The starting design is an 83-residue helical minibinder directed against a phage head-tail adaptor from Clostridium.

Target sequence, possibly one domain of the protein: MRIIDPGEFRNIIEIQREVSGKDEDNRPTLEWKSILEKVRAKVLNVRGEEFFEANGKGFKVAKTFYIRALKSIEITENDRIVFNKIPYNIIYVNDIEERGVYLEIKTEYIK

Starting binder sequence: SRALELADEMERYHNIIMNPKNKLSDEEKLSLQLKYNNAFEELLKEAKISPKYVFPADPAEEIAYLRKLVAEKEAGGEEEEGQ

The binder's second helix supplies most of the interface. Its Asp26, Leu30, Gln33 and Leu34 rest against target Ile3, Arg99, Val101 and Tyr102, while its Asn37, Phe40 and Glu41 meet target Arg68 and the loop from Leu70 to Ser72. The binder's following loop runs past target Lys38 and Arg40, and Pro59 of its third helix touches target Pro6. Salt bridges join binder Glu27 to target Arg99 and binder Glu62 to target Arg68.

All structures and binding effects described here are inferred by computation, not observed. Each round makes one replacement in the template, the best design so far, and only an improvement is carried forward.

## Round 1: L44I

L44I is expected to make little difference. Neither leucine nor isoleucine keeps steady contact with the target from this second-helix position, so exchanging these similar hydrophobic side chains leaves the interface much as it was.

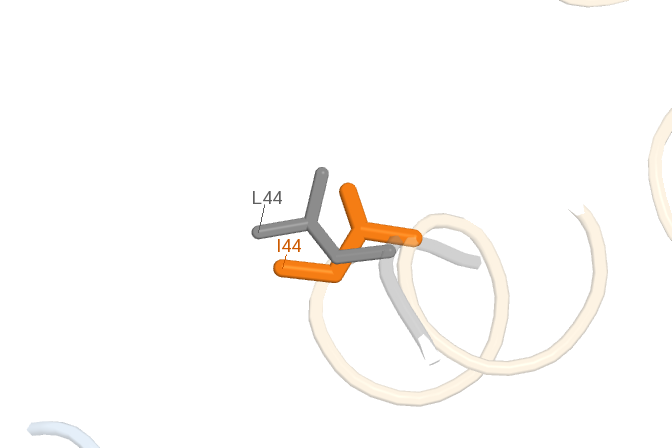
Close-up of L44I, with no target residue near enough to draw; in all close-ups the old side chain is gray, the new one orange and target residues blue. Each close-up shows one of several predicted models, with close polar atoms joined by dashes; the text follows the consensus of the predictions, so the two can differ.

## Round 2: E62Q

E62Q is expected to hurt greatly. In the template, Glu62 reaches from the third helix to pair with target Arg68, whereas the variant cannot be placed reliably on the target. Glutamine is similar in size but neutral, which suggests that the negative charge is what matters.

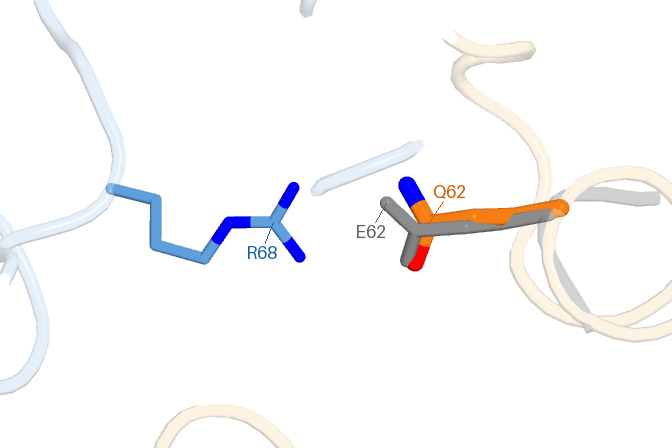
E62Q, laid onto the template's pose, beside target Arg68.

## Round 3: E27W

No appreciable change is expected from E27W, early in the second helix. Tryptophan lies against target Arg99 instead of forming a salt bridge with it. Binder Leu30 also gains contact with target Tyr102, while binder Gln33 loses its hydrogen bond to that residue. Aromatic contact with the arginine may compensate for the lost charge pair.

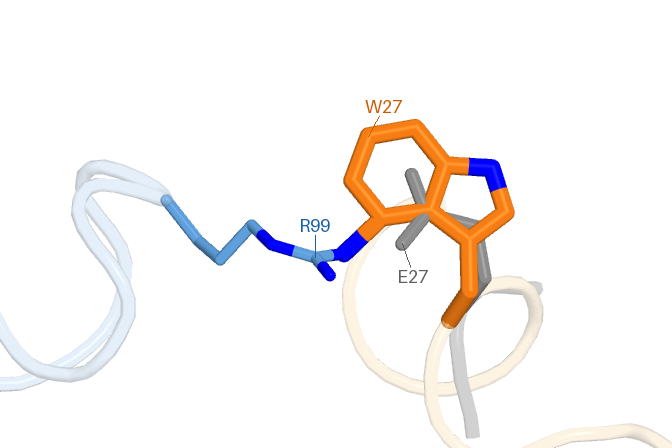
E27W with target Arg99.

## Round 4: E41I

E41I is expected to hurt. Glu41, in the second helix, lies against target Leu70 and Lys71 and hydrogen-bonds to the backbone of Lys71 and Ser72 and to the serine side chain. An isoleucine side chain cannot form such bonds, and the variant's binding pose is uncertain.

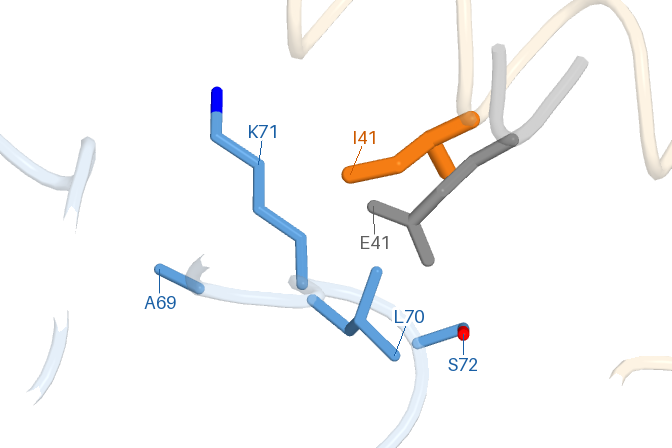
E41I with target Ala69, Leu70, Lys71 and Ser72.

## Round 5: E41Q

The replacement E41Q is also expected to hurt, and again no dependable pose emerges. Glutamine keeps glutamate's length and can hydrogen-bond, but trades an acceptor for a donor and loses the charge. Together with the isoleucine result, this suggests that the target's Lys71–Ser72 loop prefers a carboxylate.

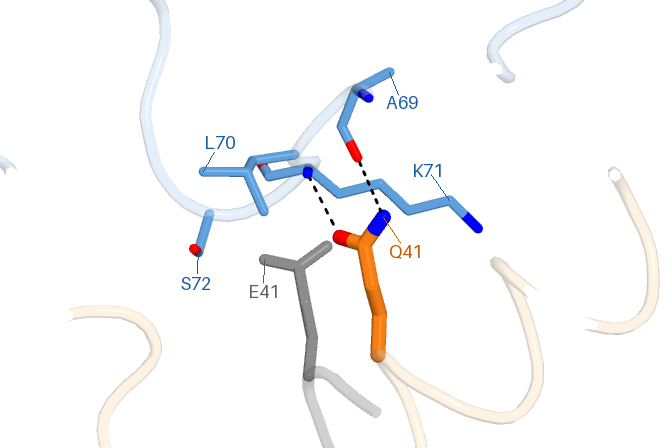
E41Q with target residues Ala69 through Ser72.

## Round 6: A57G

A57G is expected to be neutral. In the loop before the third helix, alanine rests against target Phe9 and Arg40, whereas glycine only grazes these residues, Pro6 and Gly7. The alanine methyl group apparently contributes little.

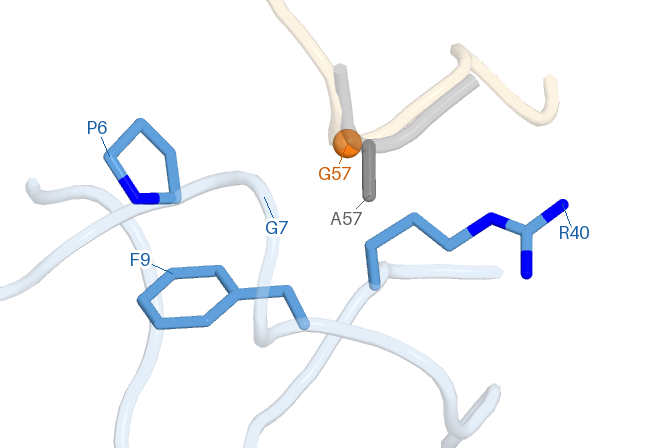
A57G with target Pro6, Gly7, Phe9 and Arg40.

## Round 7: K52A

With K52A, predicted binding stays about level. This loop lysine only brushes target Glu37 and Lys38, and alanine makes similarly faint contact with them and with Leu36. The positive charge seems dispensable in this template, despite the nearby glutamate.

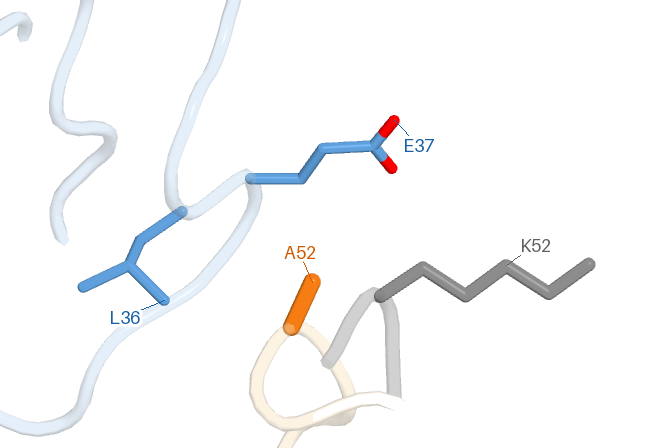
K52A with target Leu36 and Glu37.

## Round 8: Q33P

Q33P is expected to hurt severely. Gln33 lies against target Tyr102 and hydrogen-bonds to it, while the proline variant has no reliable pose. Proline lacks the backbone NH needed within a helix, so distortion of the main binding helix is a likely cause. The lost hydrogen bond is a poorer explanation, since E27W gives it up without evident cost.

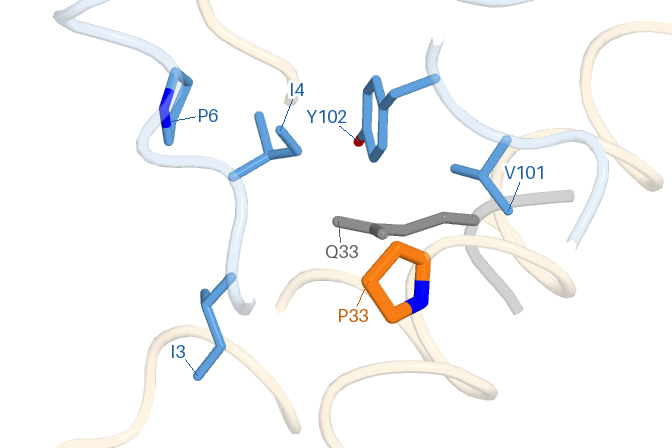
Q33P with target Ile3, Ile4, Pro6, Val101 and Tyr102.

## Round 9: K29L

K29L is expected neither to help nor to hurt. Lysine has no lasting target contact from this second-helix position, whereas leucine reaches target Ile3. Binder Asp26 also picks up target Met1, and binder Gln33 loses its hydrogen bond to target Tyr102. The added hydrophobic contact brings no net gain.

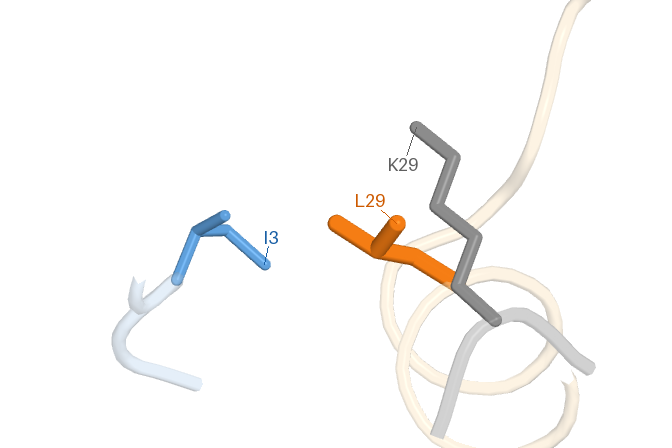
K29L with target Ile3.

## Round 10: H14N

The expected effect of H14N is negligible. This first-helix position makes no persistent contact with the target as either histidine or asparagine, consistent with its tolerating the smaller polar residue. The starting design is still the template.

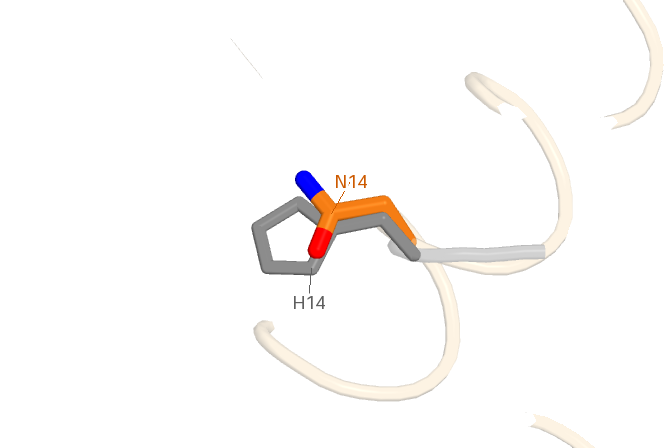
H14N, with no target residue close enough to be drawn.

## Round 11: F55M

F55M is expected to help greatly, and the variant becomes the template. Both phenylalanine and methionine hydrogen-bond to target Arg40 through the binder's loop backbone, so the local contacts do not explain the gain. The differences lie elsewhere: binder Ile17 meets target Ile3, binder Asp26 shifts from target Ile3 to Arg2, and binder Gln33 leaves target Tyr102. The flexible methionine may let the binder settle differently.

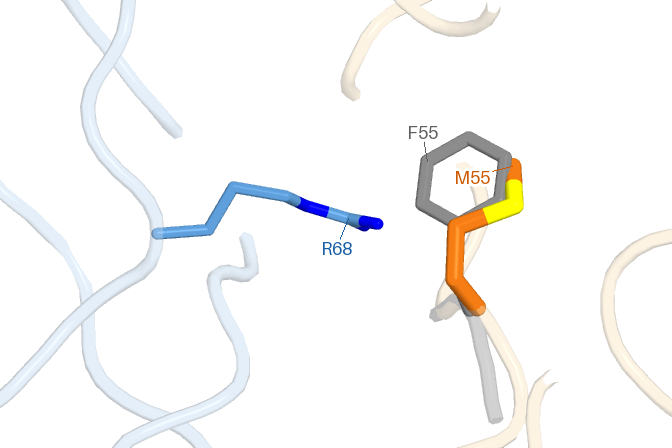
F55M with target Arg68.

## Round 12: A57V

A57V is expected to help and joins F55M in the template. With Met55 present, Ala57 only skims target Pro6, Phe9 and Arg40, whereas valine sits firmly against Gly7 and Arg40. Glycine's lack of a side chain plausibly leaves room for a small branched residue, offering contact that neither alanine nor glycine supplies at binder position 57.

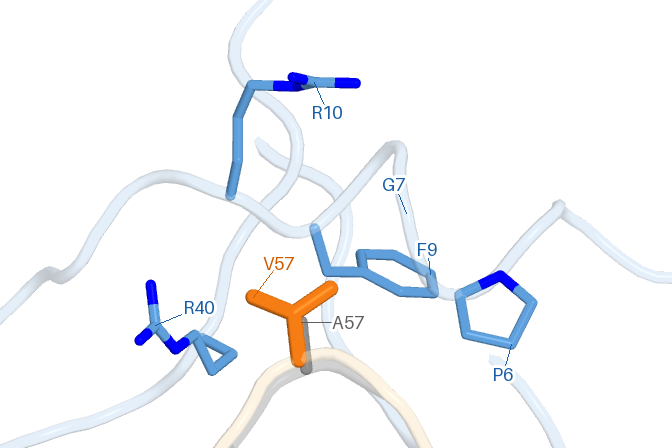
A57V with target Pro6, Gly7, Phe9, Arg10 and Arg40.

## Round 13: P59K

P59K is expected to hurt substantially. Proline, near the start of the third helix, rests on target Pro6, which lysine hardly reaches. Binder Ile17 and Lys29 lose target Ile3, and binder Asp26 loses target Arg2. New contacts, including a salt bridge from binder Lys52 to target Glu37, do not compensate. The rigid ring may both fit Pro6 and hold the binder in position.

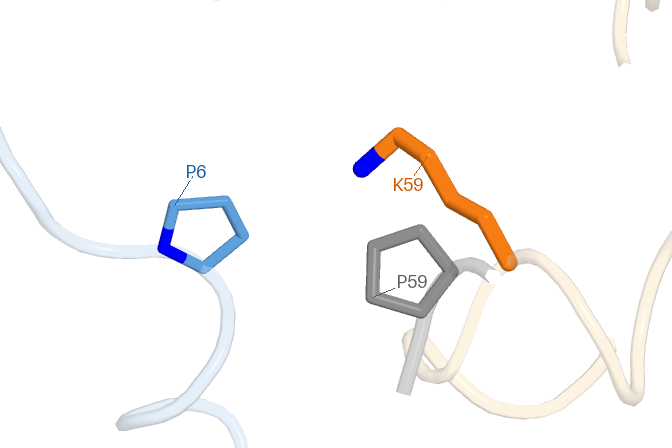
P59K with target Pro6.

## Round 14: K52D

A large loss is expected from K52D. In this template Lys52 lies against target Glu37. Aspartate touches target Leu36 and hydrogen-bonds to the Glu37 backbone, but brings like charges together, and binder Ile17, Asp26 and Gln33 lose contacts with target Arg2 or Ile3. Because alanine is tolerated in the earlier template, repulsion is a likelier cause than removal of the lysine.

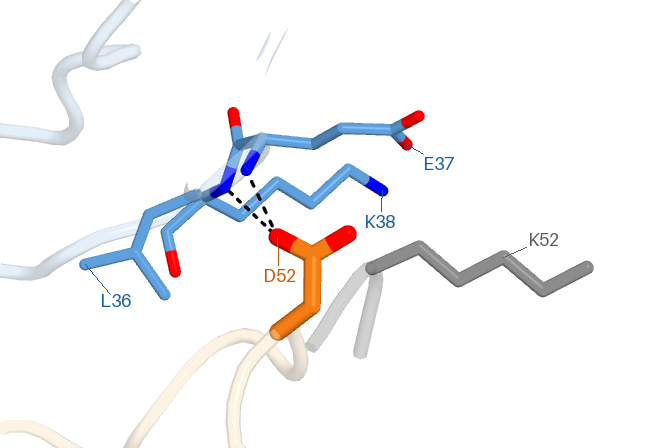
K52D with target Leu36, Glu37 and Lys38.

## Round 15: L30E

L30E is expected to hurt badly. From the second helix, Leu30 nestles among target Met1, Ile3, Arg99 and Val101, whereas the glutamate variant finds no convincing pose. Although an arginine is close, the patch is largely hydrophobic, and burying a charge there is probably costly.

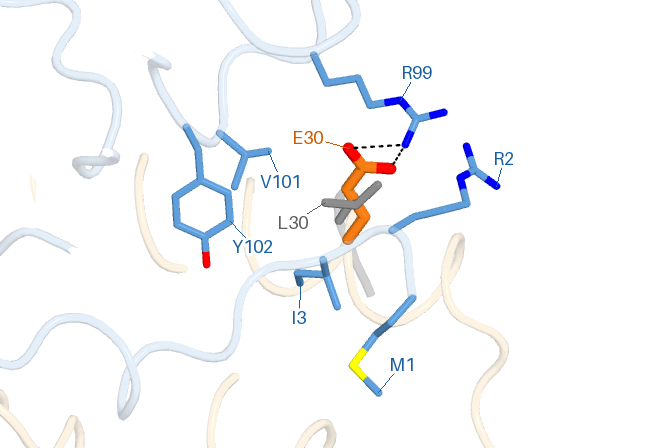
L30E with target Met1, Arg2, Ile3, Arg99, Val101 and Tyr102.

## Round 16: Y36S

Y36S is expected to hurt considerably. Tyr36, in the second helix, only just reaches target Arg68, and serine has no steady target contact. However, the binder's loop also loses the Met55 backbone bond to target Arg40 and the Val57 contact with target Gly7. The aromatic ring may therefore act indirectly, by supporting that loop.

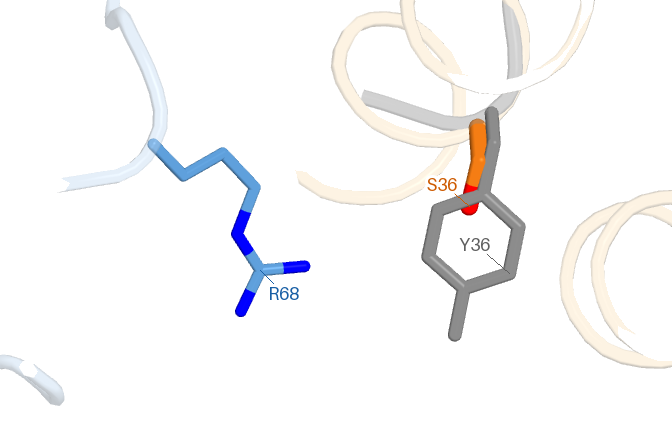
Y36S with target Arg68.

## Round 17: V57Y

V57Y is expected to hurt sharply. Tyrosine keeps valine's contacts with target Gly7 and Arg40, but binder Ile17 and Lys29 lose target Ile3. Binder Asp26 moves from target Arg2 back to Ile3, and binder Phe40 gains target Leu70. A site that tolerates glycine and alanine and favors valine may accommodate the large ring only by shifting the binder.

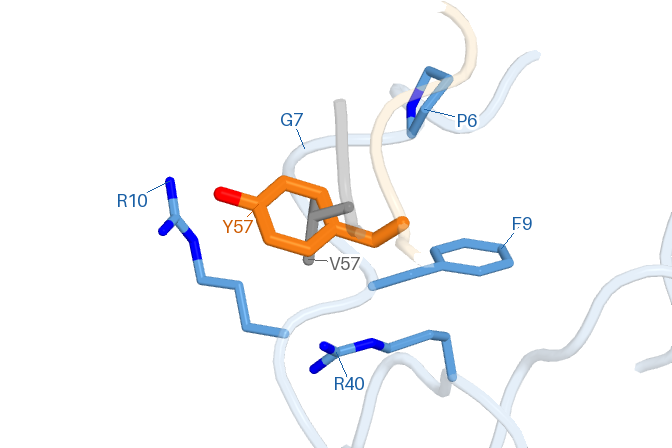
V57Y with target Pro6, Gly7, Phe9, Arg10 and Arg40.

## The resulting design

The best design is the round 12 template, carrying F55M and A57V. It is expected to bind far better than the starting design, and its interface is predicted with confidence.

Final binder sequence: SRALELADEMERYHNIIMNPKNKLSDEEKLSLQLKYNNAFEELLKEAKISPKYVMPVDPAEEIAYLRKLVAEKEAGGEEEEGQ

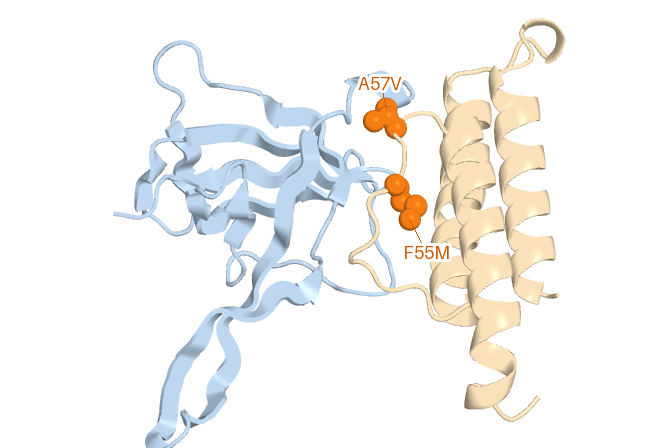
The whole final complex, with the target pale blue, the binder pale orange and the side chains that differ from the start as orange spheres.

The predictions favor a binder with an unbroken second helix that places a hydrophobic residue, such as Leu30, against target Met1, Ile3 and Val101. They favor carboxylates at binder position 62, opposite target Arg68, and at position 41, against the target's Lys71–Ser72 loop; glutamine substitutes for neither. The salt bridge from binder Glu27 to target Arg99 appears replaceable by aromatic contact.

Around target Pro6, Gly7 and Arg40, the preferred binder has methionine at 55, a small branched hydrophobic residue at 57 and proline at 59, with Tyr36 possibly supporting the loop. The predictions argue against charge at binder position 30, proline at 33, a small polar residue at 36, an acid at 52 beside target Glu37, a bulky ring at 57 and lysine at 59.